User: A lysine sits between an alanine and a glycine in a short loop of my target, a DUF2642 domain-containing protein from Lacticaseibacillus. What makes an antibody Fv suit this protein?

The target: MLMAQRTTEIISILEDALLTKRPVQIHTIDKRKLHGVIDAITPGQVKPYADRSTVTITTAKGETRVQEYAIAKIAWA

The starting Fv: VH: DVQLQQSGAELVRPGASVKLSCKASGYSLTKIALHWVKQTPVHGLEWIGAIVPLIDFDAYSQKFKGKATKTADKSSSTAYMELRSLTSEDSAVYYCTINSLDNEDLYYWGQGTLVTVSS VL: DIVMTQSPKSMSMSVGERVTLSCKASENVEDDLSWYQQKPEQSPKLLIYGASTRYTGVPDRFTGSGSATDFTLTLSSVQAEDLADYYCGQDYDDPYTFGAGTKLELK

A model of the two together, with the target as the first chain:
């Protein structure tokens, strides 16, 4: 891999994936791999946590959640 | 009361294709993920892939891409898996299995379909 | 692929004995680990999911424990109907993978 994925690209793909419901592959900073469809991106509810969005993903094993900041890479699947 | 009814045993020739079915009665395909699993004495249980009809999502083990094609018919609550270009390596028992997408604790296995590829 | 390693390969026990089966993952799978029972000529049945949650209808003599890479299925008192193969499987990462199984035999 020539470069690490930029945060702005990750956010852009997350938003497009939510809108289009196209499947994605997500790699987290702790090396977890998630393959599924983005159901929701939920912002933090209170300061100072308002910039901590939670991404809800439906996978073949069911619904799971990952913090947006914990996403190291996202690609179309 | 949920049941998974799989199609009957198949005896087929090398090079042919076979289409297996798995009917989910008593439950909507929109609430589940449906998986296909291969079992042989040599390799044990192998996950082939899954389909989630509600969100039009499907996944494959890389080993089975090109070998297996999964589809679902929501109106009949039936999932299908077609195996192509059969060889003796494809002789196995094939299971469908489901899990709920929500917190319903719904997990079932079909009875299995024996596929025998004879030369 | 995450490799699931089960031990022992087989064991013989008397009714009433305590049995411990091991399942080790080659990578951290958190608690995304299930245990299955397969009797001769039958399909697998789910016993435990989430490493330690007993599926509906499973007797309480079956206990799952462990996390990350080391998992254990314990039968507190083996019964005659427990004669079967036991498999672990992970659904943490694609492809989902299973152990080779432990065969439980009664004397």
């Amino acid at each position: 891999m020539l470069m690490a994925q930029r945060t702005t690209e990750i956010i852009s793909i997350l938003e497009d994936a939510l809108l289009t419901k196209r499947p994605v592959q997500i790699h987290t900073i702790d090396k977890r791999k998630l393959h599924g469809v983005i159901d929701a991106i939920t912002p933090g509810q209170v300061k100072p946590y308002a910039d901590r969005s939670t991404v809800t993903i439906t996978t073949a094993k069911g619904e799971t959640r990952v913090q947006e900041y914990a996403i190291a890479k996202i690609a179309w699947a | 009361d949920v049941q998974l009814q799989q199609s009957g045993a198949e005896l087929v020739r090398p090079g042919a294709s076979v289409k297996l079915s798995c009917k989910a009665s008593g439950y909507s395909l929109t609430k589940i993920a449906l998986h296909w699993v291969k079992q042989t004495p040599v390799h044990g249980l192998e996950w082939i892939g899954a389909i989630v009809p509600l969100i039009d999502f499907d996944a494959y083990s890389q080993k089975f891409k090109g070998k297996a094609t999964k589809t679902a018919d929501k109106s009949s609550s039936t999932a299908y898996m077609e195996l192509r270009s059969l060889t003796s390596e494809d002789s196995a028992v094939y299971y469908c299995t489901i899990n709920s997408l929500d917190n319903e604790d719904l997990y079932y296995w079909g009875q299995g379909t024996l596929v025998t590829v004879s030369s | 692929d995450i490799v699931m390693t089960q031990s022992p390969k087989s064991m013989s026990m008397s009714v009433g004995e305590r049995v411990t089966l091991s399942c080790k993952a080659s990578e951290n799978v958190e608690d995304d680990l299930s245990w299955y029972q397969q009797k001769p000529e039958q399909s697998p049945k789910l016993l435990i999911y989430g490493a330690s949650t007993r599926y509906t209808g499973v007797p309480d003599r079956f206990t799952g424990s462990g996390s990350a890479t080391d998992f254990t299925l314990t039968l507190s008192s083996v019964q005659a109907e427990d004669l079967a193969d036991y498999y672990c499987g992970q659904d943490y990462d694609d492809p989902y993978t299973f152990g080779a199984g432990t065969k439980l035999e009664l004397k």

Expert: We can follow the replacements trial by trial, comparing each variant with the working design, the best so far. All structures and binding changes here are computed, not measured, and reflect how a model judges each predicted interface. Residues are numbered sequentially along each chain, without an antibody numbering scheme.

User: What does heavy-chain Phe57Lys do?

Expert: It gives a poorer predicted binder. This CDR-H2 replacement trades an aromatic ring for a flexible, positive side chain. Neither the starting design nor the variant settles into a reliable pose, so no contact explains the drop.

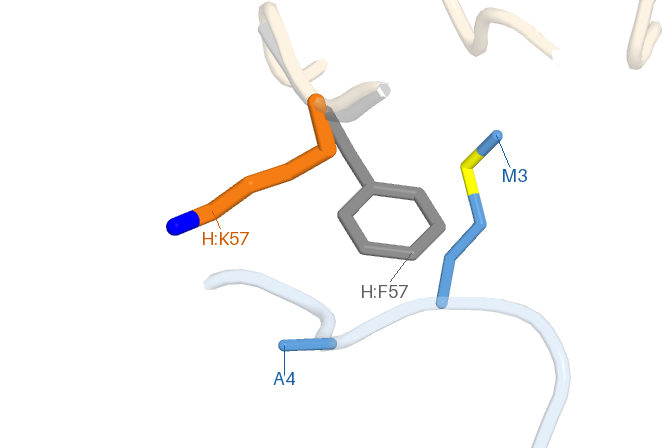
Heavy-chain Phe57Lys near target Met3 and Ala4, with the old binder overlaid on the new pose, the old side chain gray, the new one orange and target residues blue. These views use one predicted model apiece and draw its polar contacts as dashes; the text follows the consensus of the predictions, so the two can differ.

User: And heavy-chain Ala59Asn?

Expert: That is expected to reduce affinity. It puts a larger, polar group in CDR-H2, but the binder's placement remains uncertain and the cause is unclear.

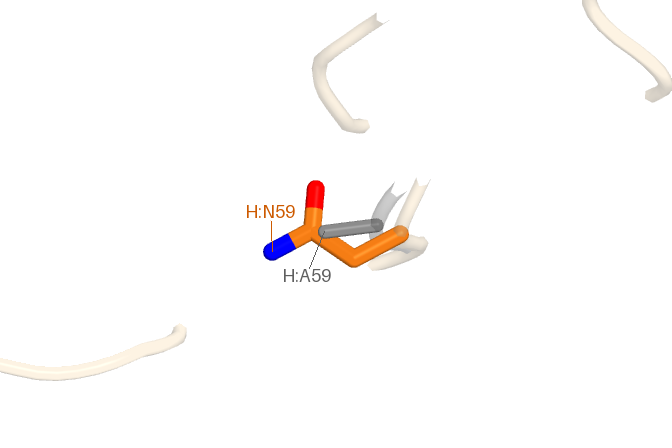
Heavy-chain Ala59Asn, with no target residue near enough to draw.

User: How does heavy-chain Phe57Arg fare?

Expert: It is a poorer predicted binder, again without a dependable pose. Since lysine and arginine both fall short, this position may prefer a hydrophobic ring to a positive charge.

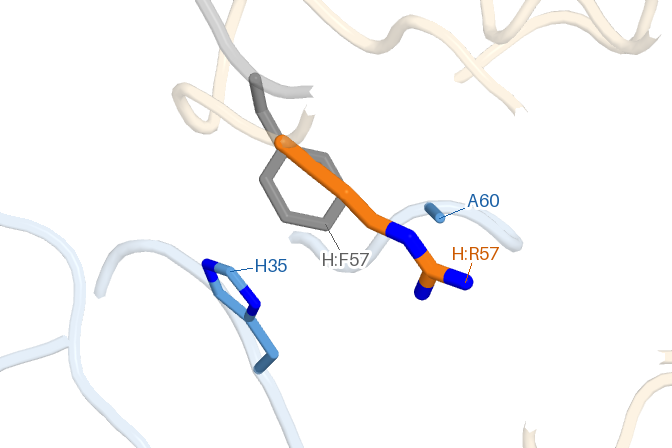
Heavy-chain Phe57Arg, overlaid on the new pose, with target His35 and Ala60.

User: What about heavy-chain Asn99Gly?

Expert: The replacement is expected to reduce affinity. Glycine removes an amide from CDR-H3 and loosens the backbone. Either could matter, but there are no trustworthy contacts to compare.

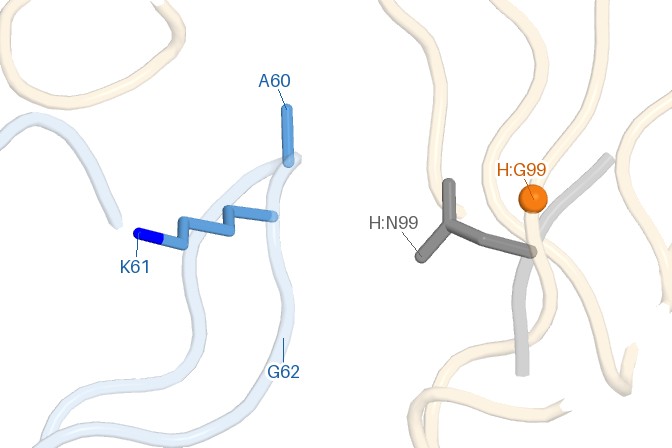
Heavy-chain Asn99Gly beside target Ala60, Lys61 and Gly62.

User: What happens with heavy-chain Asp102Asn?

Expert: Predicted binding is about the same. Removing this CDR-H3 charge while keeping the shape leaves the pose unresolved, and the aspartate stays.

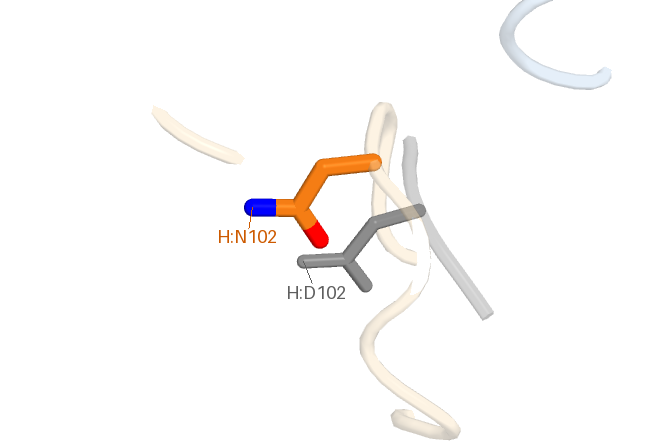
Heavy-chain Asp102Asn, with no target residue within drawing range.

User: And light-chain Asp32Tyr?

Expert: This variant is a poorer predicted binder. A small acid in CDR-L1 becomes a bulky aromatic, though without a settled pose I cannot tell whether charge or size matters. The starting sequence remains the working design.

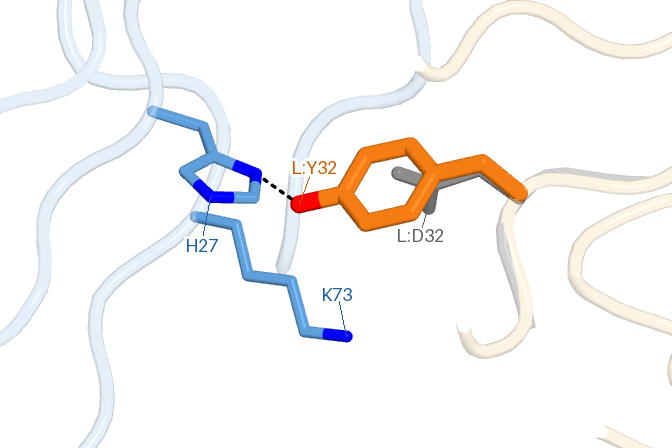
Light-chain Asp32Tyr, overlaid on the new pose, with target His27 and Lys73.

User: What comes of heavy-chain Asp58Asn?

Expert: It is expected to enhance affinity, and it enters the working design. The Fv now adopts a defined pose against the target loop holding Ala60 and Lys61. Asn58 itself has no lasting contact with the target, so the effect is presumably indirect, perhaps through the shape or charge of CDR-H2.

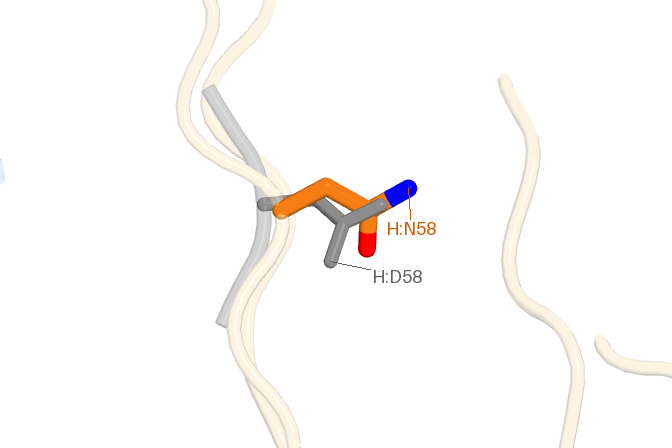
Heavy-chain Asp58Asn, with no target residue close enough to show.

User: What if heavy-chain Ala33Leu and light-chain Asp32Glu come together?

Expert: The pair makes a far poorer predicted binder. In the working design, heavy-chain Ala33 in CDR-H1 rests against target Ala60, and light-chain Asp32 forms a salt bridge with target Lys61. The variant has no reliable pose. Both side chains grow, which might crowd a close fit around the loop, but neither can be blamed alone.

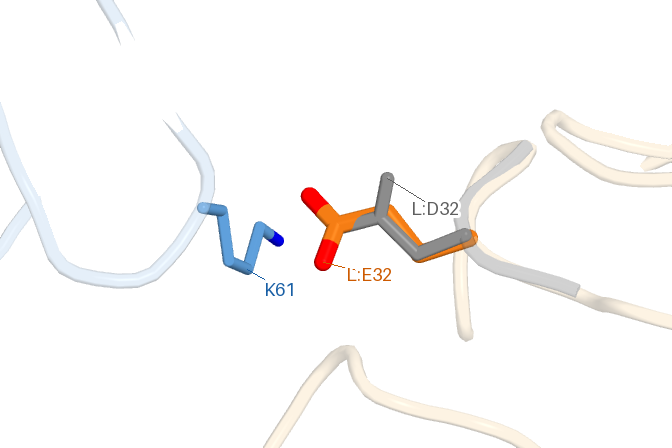
Light-chain Asp32Glu, laid onto the earlier design's pose, with target Lys61.

User: How about heavy-chain Leu101Gln?

Expert: It is expected to reduce affinity sharply. Leu101 in CDR-H3 lies against target Thr58 and Ala60, and with glutamine the defined pose disappears. Those residues offer methyl groups, which probably suit a greasy side chain better than an amide that needs hydrogen-bond partners.

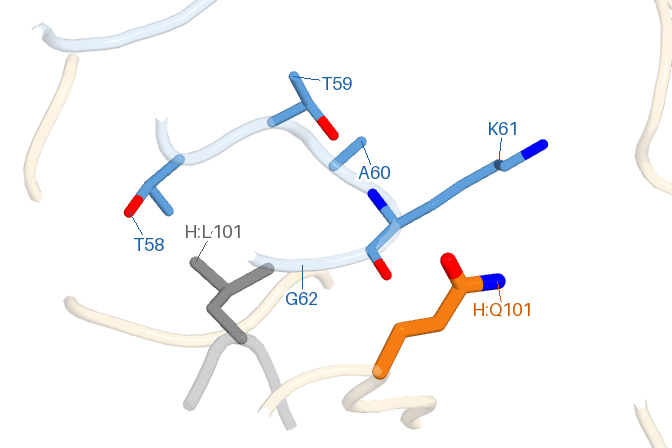
Heavy-chain Leu101Gln, laid onto the earlier design's pose, with target Thr58 through Gly62.

User: And heavy-chain Asn99Tyr?

Expert: The result is a much poorer predicted binder. Asn99 hydrogen-bonds to the backbone of target Ala60, whereas the tyrosine variant cannot be placed reliably. Tyrosine can hydrogen-bond too, but its hydroxyl sits at the far end of a rigid ring, probably out of position for this loop. The working design still carries only Asp58Asn.

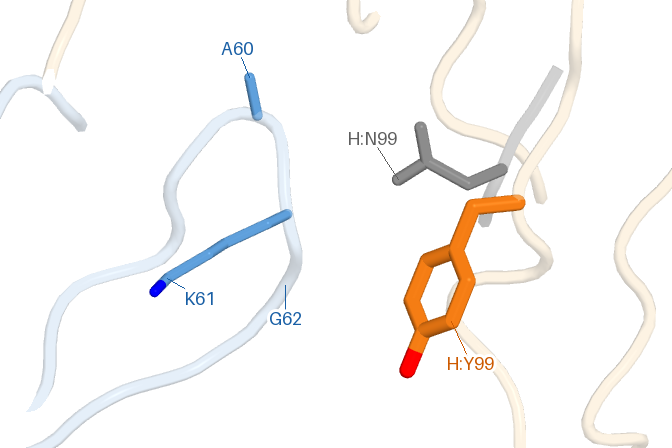
Heavy-chain Asn99Tyr beside target Ala60, Lys61 and Gly62.

User: What does heavy-chain Ile55Val do?

Expert: It yields a far better predicted binder and is carried forward. Ile55 in CDR-H2 touches target His35, Gly36, Val37, Thr59 and Ala60, and its backbone hydrogen-bonds to that histidine. With valine the pose shifts, and position 55 sits against target Val37 and Thr58. Heavy-chain Phe57 gains contact with target Pro23, Gly36 and Val37, while heavy-chain Leu101 leaves Thr58 and Ala60.

Trimming one carbon seems to let the ring settle on a hydrophobic patch, where glycine leaves the strand surface open. The seating of the whole loop may matter more than how much one residue touches.

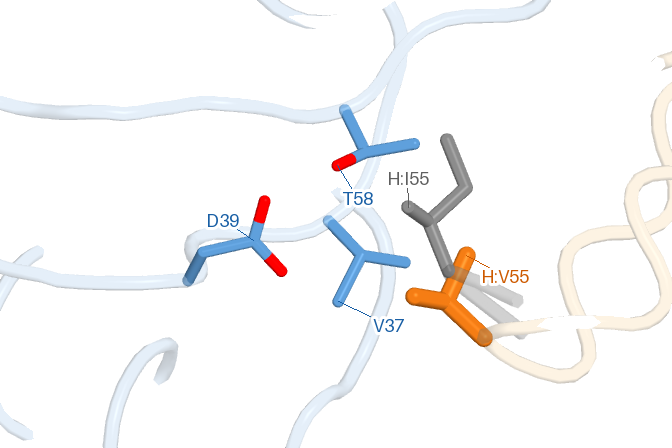
Heavy-chain Ile55Val, overlaid on the new pose, with target Val37, Asp39 and Thr58.

User: What about heavy-chain Asp102Lys together with light-chain Glu30Leu?

Expert: Together they are expected to enhance affinity greatly, and both join the working design. Heavy-chain Asp102 has no consistent target contact, while lysine lies along target Glu63 and forms a salt bridge with it. Light-chain Glu30 in CDR-L1 only grazes target Asp30, a like charge, while leucine leans on target Lys31 and Arg32, plausibly on their hydrocarbon stems.

Elsewhere, heavy-chain His35 gains packing and a backbone hydrogen bond at target Ala60, heavy-chain Val52 loses touch with that alanine, and heavy-chain Leu101 returns to target Thr58. Both replacements make chemical sense, but their shares cannot be separated.

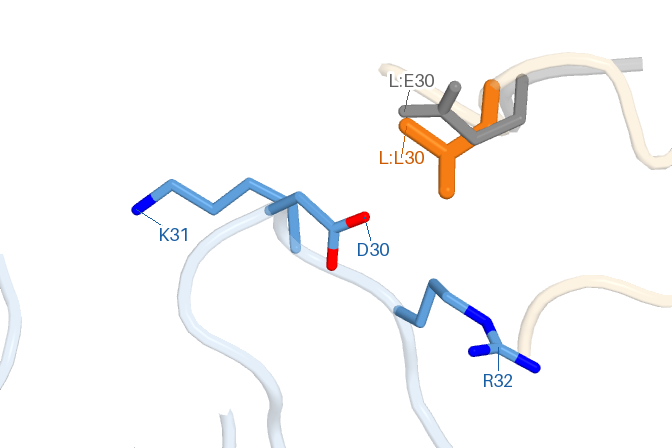
Light-chain Glu30Leu with target Asp30, Lys31 and Arg32.

User: How does heavy-chain Asn99Leu turn out?

Expert: It is a poorer predicted binder. Asn99 now hydrogen-bonds to the backbone of both target Ala60 and Lys61, while leucine, similar in size but nonpolar, holds no steady contact. Heavy-chain Leu101 loses its packing on target Thr58 and its backbone bond to Glu63, and heavy-chain Lys102 loses its salt bridge. New contacts from heavy-chain Val52 to target Thr58, and from heavy-chain Phe57 to Thr59 and Ala60, apparently do not compensate.

With glycine, tyrosine and leucine all falling short, a compact amide seems to be what anchors CDR-H3 here.

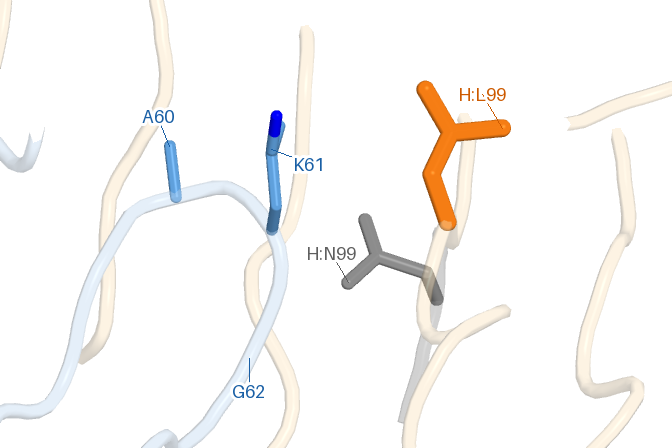
Heavy-chain Asn99Leu beside target Ala60, Lys61 and Gly62.

User: And heavy-chain Ser100Asn?

Expert: Expected affinity is essentially unchanged, so serine stays. Either residue merely brushes target Lys61 and Gly62, which suggests this CDR-H3 side chain contributes little despite its closely engaged neighbors.

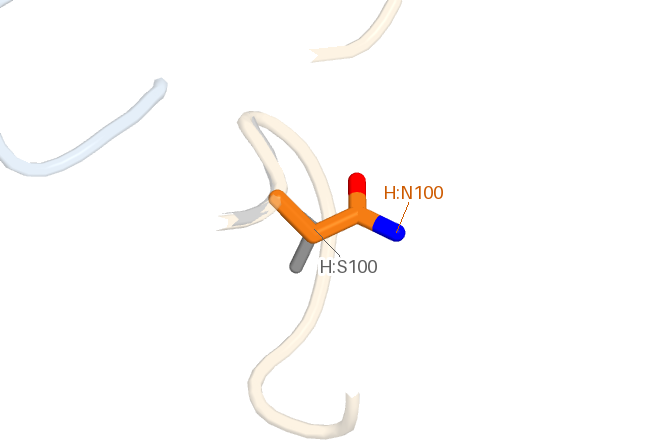
Heavy-chain Ser100Asn, shown without any target residue in range.

User: What does light-chain Tyr92Trp do?

Expert: It is expected to reduce affinity and is not kept. Tyr92 in CDR-L3 lies against target Lys31 and Lys33 and hydrogen-bonds to the Lys31 backbone. Tryptophan contacts Lys31 and Arg32 but lacks that bond, and light-chain Leu30 loses its hold on those same residues. The larger ring probably displaces the leucine while giving up tyrosine's well-placed hydroxyl.

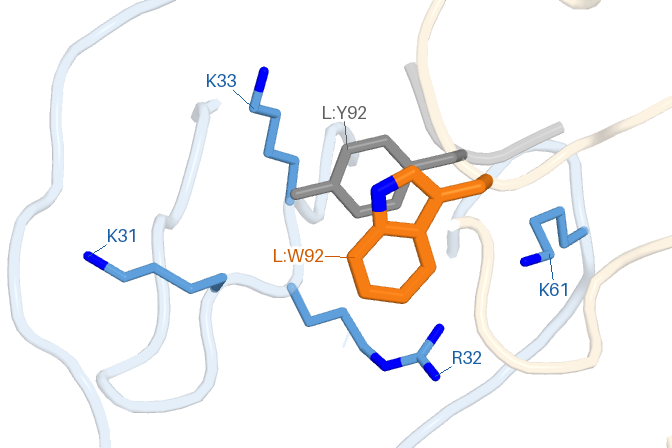
Light-chain Tyr92Trp with target Lys31, Arg32, Lys33 and Lys61.

User: Which design is best overall?

Expert: The one carrying heavy-chain Ile55Val, Asp58Asn and Asp102Lys with light-chain Glu30Leu. It is a far better predicted binder than the start, and its interface is modelled with confidence.

Its sequence: VH: DVQLQQSGAELVRPGASVKLSCKASGYSLTKIALHWVKQTPVHGLEWIGAIVPLVDFNAYSQKFKGKATKTADKSSSTAYMELRSLTSEDSAVYYCTINSLKNEDLYYWGQGTLVTVSS VL: DIVMTQSPKSMSMSVGERVTLSCKASENVLDDLSWYQQKPEQSPKLLIYGASTRYTGVPDRFTGSGSATDFTLTLSSVQAEDLADYYCGQDYDDPYTFGAGTKLELK

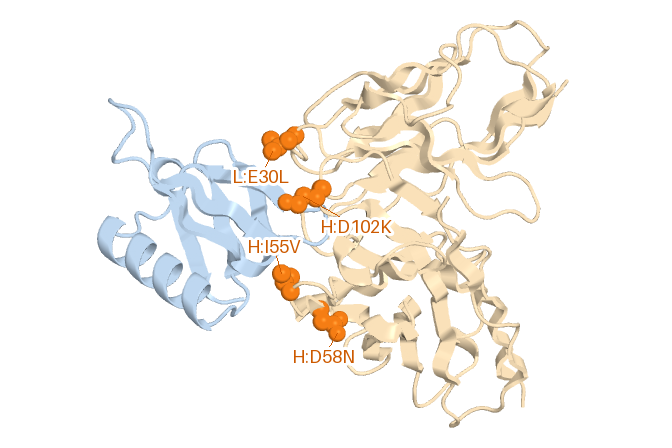
The whole final complex, with the target pale blue, the binder pale orange and side chains that differ from the start as orange spheres.

User: So what does this target want from a binder?

Expert: The predictions favor a close grip on the loop around target Lys61. Light-chain Asp32 and Asp91 pair with its charge, and light-chain Tyr96 lies against it. Heavy-chain Asn99 and His35 hydrogen-bond to the loop's backbone, with the small heavy-chain Ala33 against target Ala60.

Beside the loop, they favor hydrophobic heavy-chain residues: Val55 on target Val37 and Thr58, Phe57 on the patch around Pro23 and Gly36, and Leu101 on Thr58. Heavy-chain Lys102 supplies a positive partner for target Glu63, and heavy-chain position 58 does better as a neutral amide than as an acid.

Along the basic stretch from target Lys31 to Lys33, light-chain Leu30 and Tyr92 provide packing, and light-chain Asp93 pairs with Lys33. Light-chain Asp94 hydrogen-bonds to target His35 nearby. Several of these contacts, including those of the CDR-L3 aspartates, are seen in the model but never tested by replacement.

The predictions argue against positive charge at heavy-chain 57, glutamine at heavy-chain 101, giving up the asparagine at heavy-chain 99, larger rings at light-chain 92, tyrosine at light-chain 32, and enlarging heavy-chain 33 and light-chain 32 together.